# Nanobody binding to the quinol monooxygenase YgiN

The site on this Bacteroidota quinol monooxygenase, YgiN, mixed nonpolar side chains with charges of both signs, spread over helix, loop and strand. A binder had to cover the greasy patches without leaving nearby charged and polar groups stranded. All structures and binding changes here were computed from modelled interfaces, and none was measured.

Target: MKSLKIILIATLMLYNINAMAQKKIEGTLAAITEITPKEGYEKDILNAVKTIQAEASKEPGCLLFSLSTKKDAHNTVVLFEIFKDEAALVSHKEQQHTKDFGKQLQGKCQDNKVTFLNTVSTLHK

Starting nanobody: QVQLQESGGGLVQAGGSLRLSCAVSGINISDASNYWYRQAPGKQRELVAIITKSGETAYADSAKGRFTISRDNTKNTVYLQMDNLKPEDTAVYYCNAENGGDFYWGQGTQVTVSS

Structure prediction before any mutation:
């Protein structure tokens, strides 16, 4: 009886440790957005993106919002966003902060490209 | 100068179909993301469908399974195929293009669905 209790406790501990080591996101819709500012608008674009990142993170359907710049093209901003589902992505496009973001970009971008992705898996700690 | 012109709207009975067209000039639609919006009387404009620069699509729940956004790059034209139309689909439909961070709008086409 002691060895059976010890095995059960160890199994529960291993299960809880694995559950705490990673979070996994599957079967969602993601977007990659690449924005290249026009010369002189680099700070404006970066500030606009930081603002929408903060606001979009409050949306229940926005599961992840990563902000980066390209390593060797430092002015190009890269957003990686994960939405709960297609409805959440469409809802995000209709938010006032997303509309405001669009207005802030107007006339300031050399390029703006969006790609939609089906999430196979995303692991994070 | 970028111009977008919608066509193909009209009066249709419930359960019917329409295909909307958005003829684009001044930009190449293969370089843009394209959108269809609609606005019913007394309501805010709502997003219906998206096609990205790369050709990926997304739909509002009200349109999913009934509407299909597509484009023909050789005609520089964006389409919205609308099937199984309902009276609640009655609205002015607008096409929109986003190119290099700039947004361009058409003037809209009326769709009226009668019971």
């Amino acid at each position: 009886m002691k060895s059976l209790k010890i095995i059960l406790i160890a199994t529960l501990m291993l299960y809880n440790i694995n559950a705490m080591a990673q979070k996994k996101i599957e079967g969602t819709l993601a977007a990659i957005t690449e924005i290249t500012p026009k010369e002189g608008y680099e700070k404006d674009i970066l500030n606009a993106v930081k603002t929408i990142q903060a606001e979009a993170s409050k949306e229940p359907g926005c599961l992840l919002f990563s902000l980066s710049t390209k390593k060797d093209a430092h002015n190009t901003v890269v957003l990686f966003e994960i939405f709960k589902d297609e409805a959440a992505l469409v809802s995000h496009k209709e938010q006032q902060h997303t509309k405001d973001f669009g207005k802030q970009l107007q006339g300031k971008c050399q390029d703006n490209k969006v790609t939609f992705l089906n999430t196979v898996s995303t692991l994070h700690k | 100068q970028v111009q977008l012109q919608e066509s193909g709207g009209g009066l249709v009975q419930a359960g019917g179909s329409l295909r909307l067209s958005c003829a684009v000039s001044g930009i190449n639609i293969s370089d843009a993301s394209n959108y269809w919006y609609r606005q019913a009387p007394g309501k805010q404009r709502e997003l219906v469908a998206i096609i990205t620069k790369s050709g990926e699509t997304a739909y509002a729940d009200s349109a999913k399974g009934r509407f299909t956004i597509s484009r023909d790059n050789t005609k520089n034209t964006v389409y919205l195929q609308m099937d199984n139309l309902k009276p609640e689909d009655t609205a002015v439909y607008y096409c929109n293009a986003e190119n290099g961070g700039d947004f361009y709008w058409g003037q809209g086409t009326q769709v009226t669905v009668s019971s």

Numbering ran sequentially along each chain, without an antibody scheme. Initially, the binder's CDR2 lay against the target strand from Asp111 to Phe116, and its CDR3 reached target Gly102, Gly107 and Asn112. Framework Leu47 and Lys64 met the target helix spanning Glu86 to Glu94. Every substitution was made in the best binder so far, called the template.

Design 1. Thr52Val and Glu56Arg in CDR2 were combined with Gly100Lys and Asp102Tyr in CDR3. Thr52 had packed on target Val114 and Phe116, and Glu56 on Thr115 and Phe116. Gly100 had grazed target Cys109, Asp111 and Asn112, while Asp102 hydrogen-bonded to the Gly107 backbone. Here the substitutions sharply lowered predicted binding. No reliable pose emerged, and the loss could not be assigned to any one change.

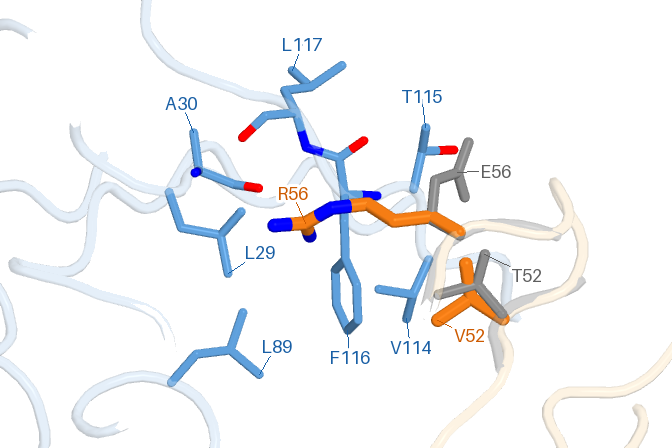
Glu56Arg and Thr52Val overlaid on the template's pose near target Val114, Thr115 and Phe116, with old side chains gray, new ones orange and target residues blue. In every panel, a dashed line is a polar contact in that particular model; the discussion ignores those that don't recur across predictions.

Design 2. Lys53Leu replaced a CDR2 residue that formed a salt bridge with target Asp111 and packed on Lys113. Asp102Pro replaced the hydrogen-bond partner of the target's Gly107 backbone. The computed effect on binding was strongly unfavorable. The complex could not be modelled with confidence. Proline may have distorted CDR3, but neither substitution was tested alone.

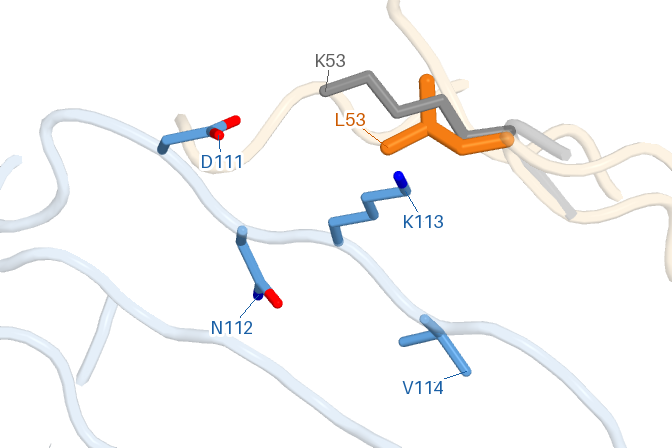
Lys53Leu overlaid on the template's pose beside target Asp111 and Lys113.

Design 3. Tyr35Phe, Ser54Tyr, Thr57Ser and Gly101Asn altered residues in all three CDRs that only brushed the target: Tyr35 at Lys93, Ser54 at Lys113 to Thr115, Thr57 at Glu86 and Phe116, and Gly101 around Leu105 and Gln106. Compared with the template, this binder showed a large loss of predicted affinity. Its placement was uncertain, so no contacts could explain the result.

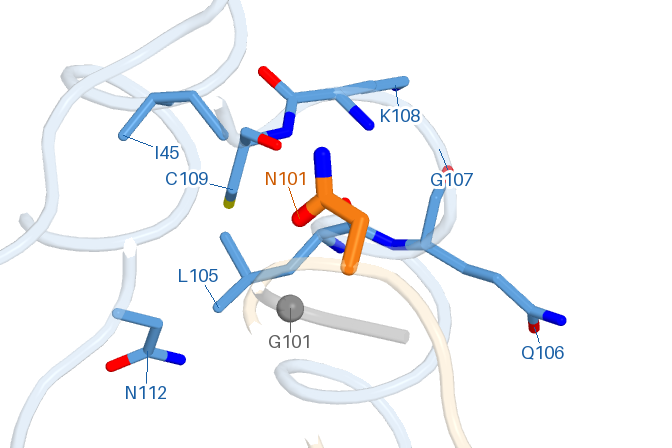
Gly101Asn overlaid on the template's pose near target Leu105, Gln106 and Cys109.

Design 4. Lys53Gly removed the side chain paired with target Asp111, and Glu56Asp shortened the one lying on target Thr115 and Phe116. This variant was predicted to bind more tightly and became the template. Gly53 made no lasting contact, whereas Asp56 packed on target Phe116 and hydrogen-bonded to its backbone. The shorter acid probably suited the distance to the strand, although the glycine may also have helped the loop settle.

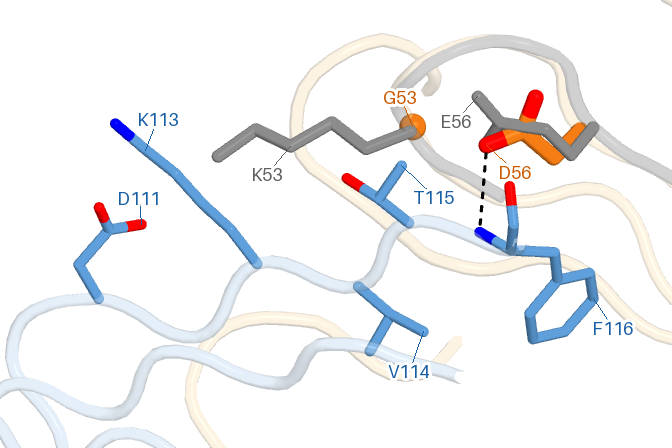
Glu56Asp and Lys53Gly beside target Asp111, Lys113, Thr115 and Phe116.

Design 5. Asp56Ile put a branched hydrocarbon in place of the acid that touched target Phe116 and bonded to its backbone. The variant was expected to bind far less strongly than the template. The nanobody adopted a different pose, with Ile56 holding no stable contact. Isoleucine's side chain cannot hydrogen-bond, which suggested that the polar link helped to position CDR2.

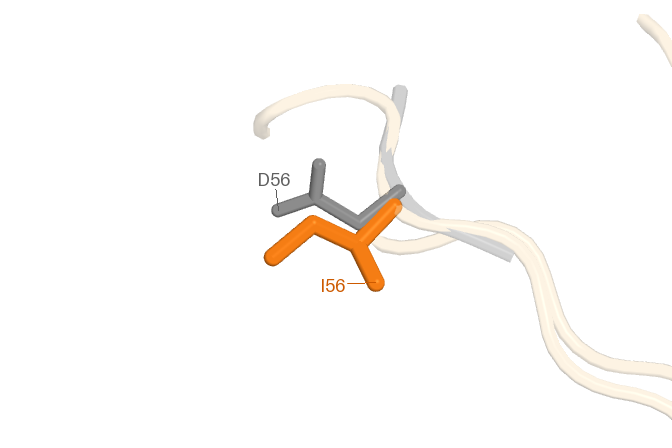
Asp56Ile, with the template laid onto the new pose and no target residue close enough to be drawn.

Design 6. Ser33Arg enlarged a CDR1 residue that had lightly touched target Val114. Here the substitution greatly weakened modelled binding. No dependable pose was found. A long cation may have been poorly suited to a spot beside the target's nonpolar Val114 and positive Lys113.

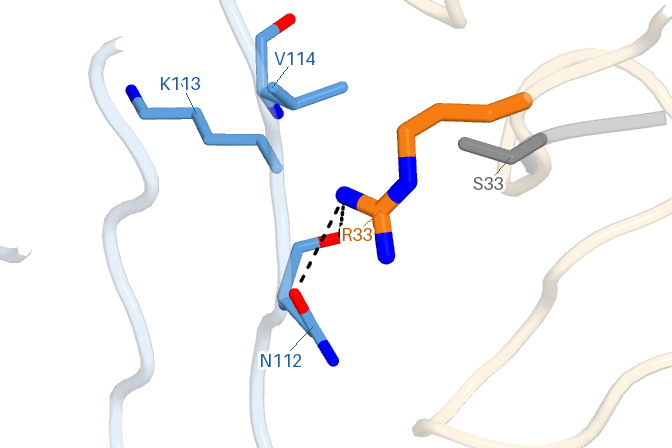
Ser33Arg near target Asn112, Lys113 and Val114.

Design 7. Gly101Ile added a side chain where CDR3 skimmed target Gly102, Leu105, Gln106, Cys109 and Asn112. Its predicted effect on binding was very unfavorable. The model gave no trustworthy arrangement. This position may have lacked room for a side chain or needed glycine's backbone freedom, and either would also fit the asparagine in design 3.

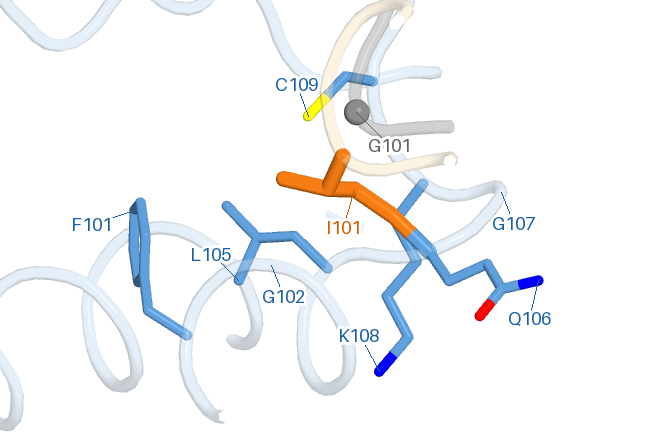
Gly101Ile among target Gly102, Leu105, Gln106 and Cys109.

Design 8. Asp56Gly removed the side chain bonded to the target's Phe116 backbone, and Gly101Asp placed an acid where the binder skimmed target Leu105 and Gln106. Relative to the template, computed affinity fell steeply. The pose was unresolved. Both positions had been sensitive to single substitutions, so either change could have been responsible.

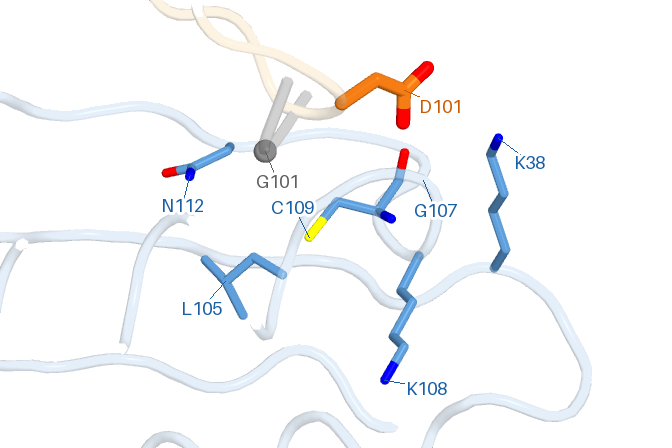
Gly101Asp near target Leu105, Lys108, Cys109 and Asn112.

Design 9. Tyr35Leu replaced a CDR1 ring in marginal contact with target Lys93, while Asp56Val replaced the acid at target Phe116. This binder was predicted to hold the target much more loosely. No convincing complex was obtained. Valine, like isoleucine, could not supply the side-chain hydrogen bond, though Leu35 may have contributed too.

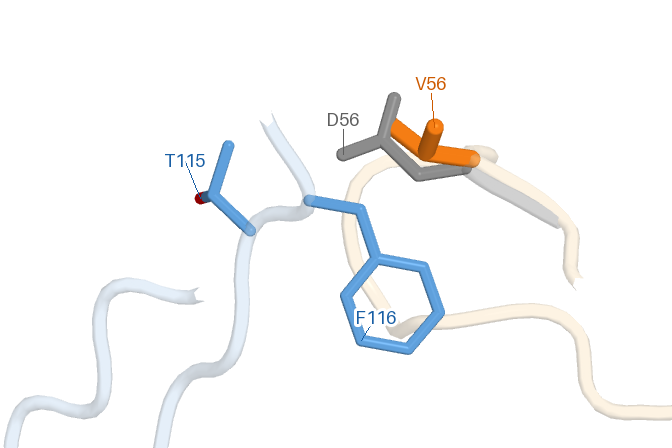
Asp56Val overlaid on the template's pose beside target Thr115 and Phe116.

Design 10. Ala58Leu enlarged a CDR2 residue packed against target Glu86 and Phe116. The variant bound less strongly than the template in the model. Leu58 kept both contacts and added target Leu89 and Val90. Binder Ile50 gained target Lys93, but binder Leu47 lost Val90. The extra bulk apparently disturbed neighboring packing, so touching more residues did not mean a better fit.

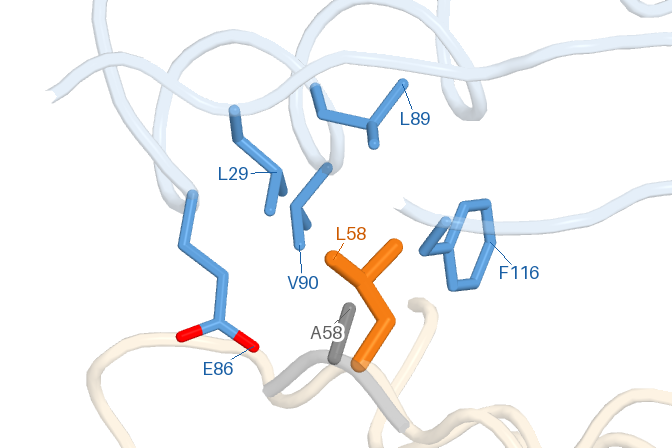
Ala58Leu among target Glu86, Leu89, Val90 and Phe116.

Design 11. Tyr59Asn changed a CDR2 residue whose backbone hydrogen-bonded to target Glu86. Here the substitution cut predicted binding severely. Asn59 retained that bond, and the contacts did not explain the loss.

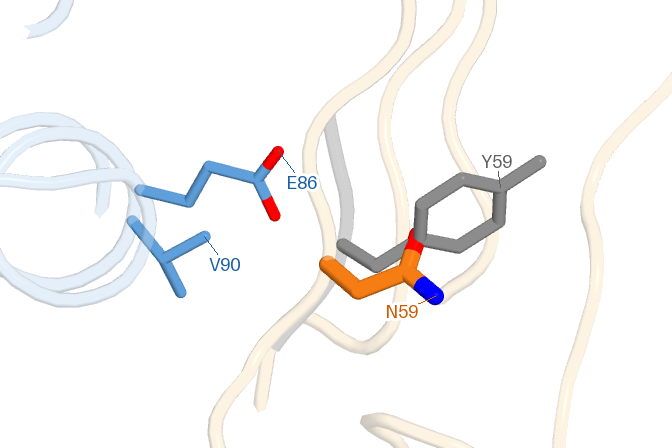
Tyr59Asn near target Glu86 and Val90.

Design 12. Gly100Leu added a side chain where CDR3 had only slight contact with target Cys109 and Asn112. The computed effect on binding was favorable, and the substitution was carried forward. Leu100 packed on target Cys109, Asp111 and Asn112, probably filling space that glycine had left empty. Binder Ser54 gained a hydrogen bond to the target's Val114 backbone, and the binder's Gly101 backbone gained one to target Gln106. Binder Leu47 lost target Lys93, and Asp102 lost its bond to target Gly107.

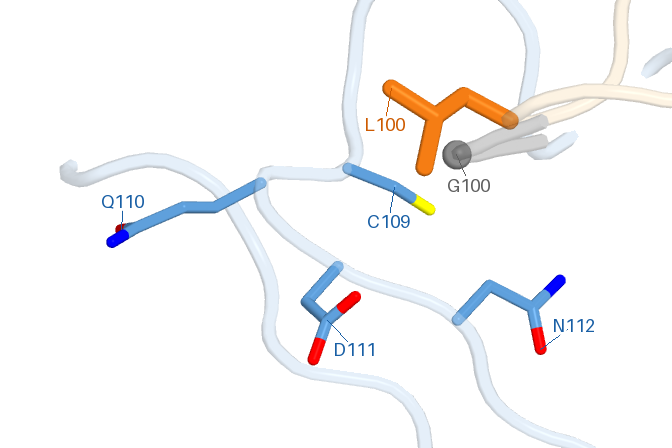
Gly100Leu against target Cys109, Asp111 and Asn112.

Design 13. Tyr59Lys revisited the residue whose backbone bonded to target Glu86. Compared with the template, this binder showed essentially no change in predicted affinity, and Tyr59 was kept. The backbone bond persisted, and binder Ile50 picked up target Lys93. The ring therefore seemed dispensable. Lysine's long chain may have substituted for it better than asparagine had, although the templates differed.

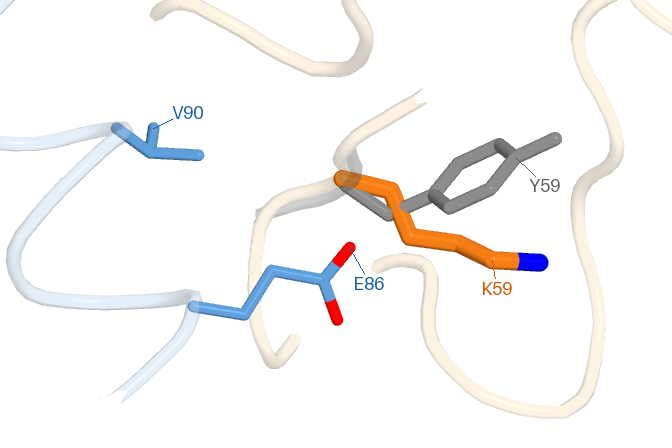
Tyr59Lys near target Glu86 and Val90.

Design 14. Asp31Arg and Ser33Met changed CDR1 residues with no persistent target contact. They came with Ser54Pro, at the residue bonded to the target's Val114 backbone, and Phe103Leu, at a CDR3 ring packed on target Gly102. This variant was predicted to bind more tightly, and all four entered the template. Arg31 formed a salt bridge with target Asp111, Met33 packed on Val114, and Pro54 traded the hydrogen bond for packing on Lys113. Leu103 made no lasting contact, while binder Ile50 gained target Lys93. Bringing CDR1 onto the strand with matching chemistry plausibly helped, but no substitution was isolated.

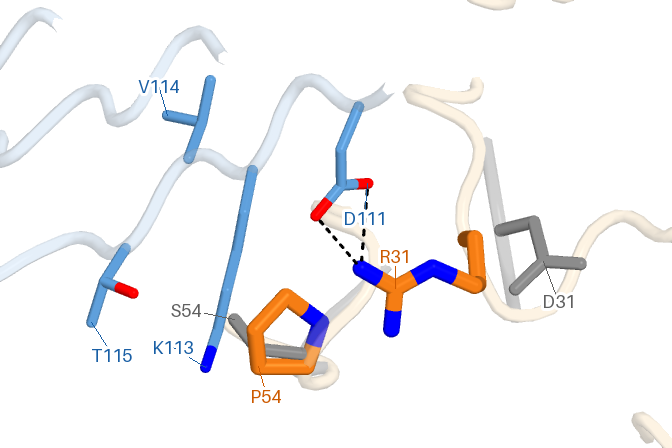
Ser54Pro and Asp31Arg beside target Asp111, Lys113 and Val114.

Design 15. Pro54Gln replaced the residue packed on target Lys113, and Asp102Ala trimmed one that now only grazed target Gln106. The variant was expected to bind about as strongly as the template, which was retained. Gln54 still packed on target Lys113, and Ala102 packed on Gln106. Both positions seemed tolerant, unless opposing effects had cancelled.

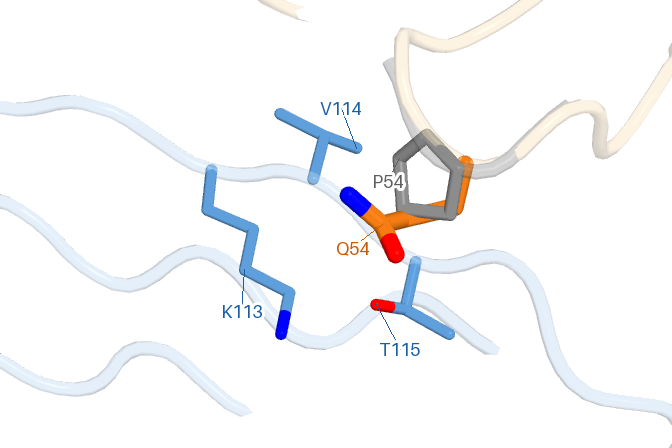
Pro54Gln beside target Lys113, Val114 and Thr115.

Design 16. Thr52Gly removed the side chain resting on target Val114 and Phe116, and Asp56Ile replaced the acid bonded to the Phe116 backbone. Here the pair greatly reduced predicted binding. Gly52 lost contact, and Ile56 packed on target Phe116 without the hydrogen bond. Binder Met33, Leu47 and Ile50 gained target Phe116, Lys93 and Leu89, respectively. However, the Arg31 salt bridge disappeared, as did the packing of Pro54 on target Lys113 and of Ile50 on Lys93. The binder seemed to have shifted after losing its hold on the strand.

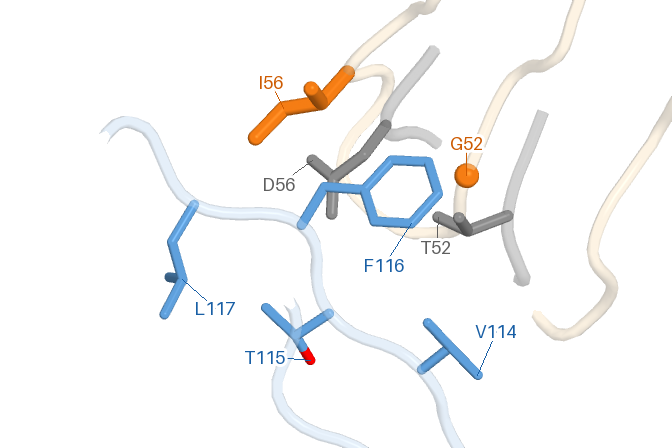
Asp56Ile and Thr52Gly near target Val114, Thr115 and Phe116.

Design 17. Asn28Ser changed a CDR1 residue with no steady contact. Met33Asp, Thr52Ile and Ala58Val replaced residues packed, respectively, on target Val114, on Val114 and Phe116, and on Glu86 and Phe116. The computed effect on binding was strongly unfavorable. Ser28 stayed clear, Asp33 scarcely reached target Val114, Ile52 added Thr115, and Val58 kept alanine's partners. Binder Leu47, Ala60 and Asp102 gained target Lys93, Val90 and Gly107, but the same Arg31, Pro54 and Ile50 contacts were lost as in design 16. An acid beside valine, or crowding near target Phe116, could have been the cause.

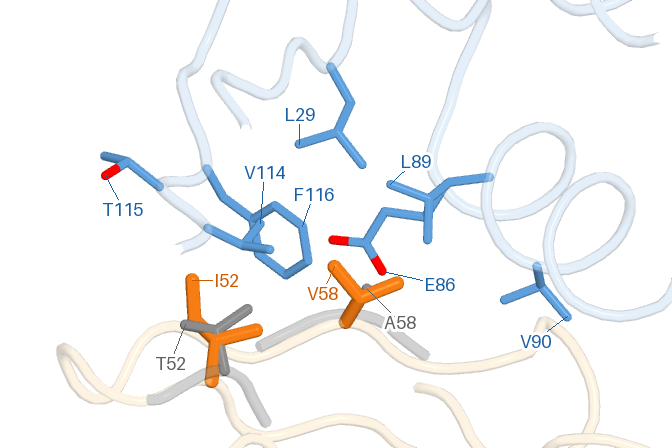
Ala58Val and Thr52Ile near target Glu86, Val90, Val114 and Phe116.

The best binder overall was design 14, which had a confidently modelled interface and far stronger predicted binding than the start. It carried Asp31Arg, Ser33Met, Lys53Gly, Ser54Pro, Glu56Asp, Gly100Leu and Phe103Leu.

Final nanobody: QVQLQESGGGLVQAGGSLRLSCAVSGINISRAMNYWYRQAPGKQRELVAIITGPGDTAYADSAKGRFTISRDNTKNTVYLQMDNLKPEDTAVYYCNAENLGDLYWGQGTQVTVSS

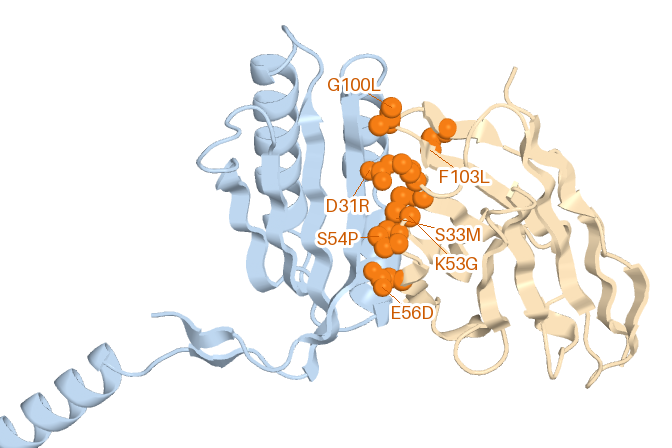
The whole final complex, with the target pale blue, the binder pale orange and side chains differing from the start as orange spheres.

The predictions favored a binder that matched the target strand along its length. The best-supported features were a short hydrogen-bonding side chain, Asp56, at the target's Phe116 backbone and a hydrophobic Leu100 against target Cys109 to Asn112, followed by glycine at binder position 101. With less direct evidence, they favored a cation at binder position 31 for target Asp111, a flexible nonpolar residue at 33 for Val114, and modest side chains at 52 and 58 around Phe116. On the target helix, binder Leu47 and Ile50 supplied nonpolar packing, while Lys64 and the backbone of residue 59 engaged target Glu86.

The predictions disfavored nonpolar replacements for binder Asp56, any tested side chain at 101, charge at 33, added bulk at 58 and asparagine at 59.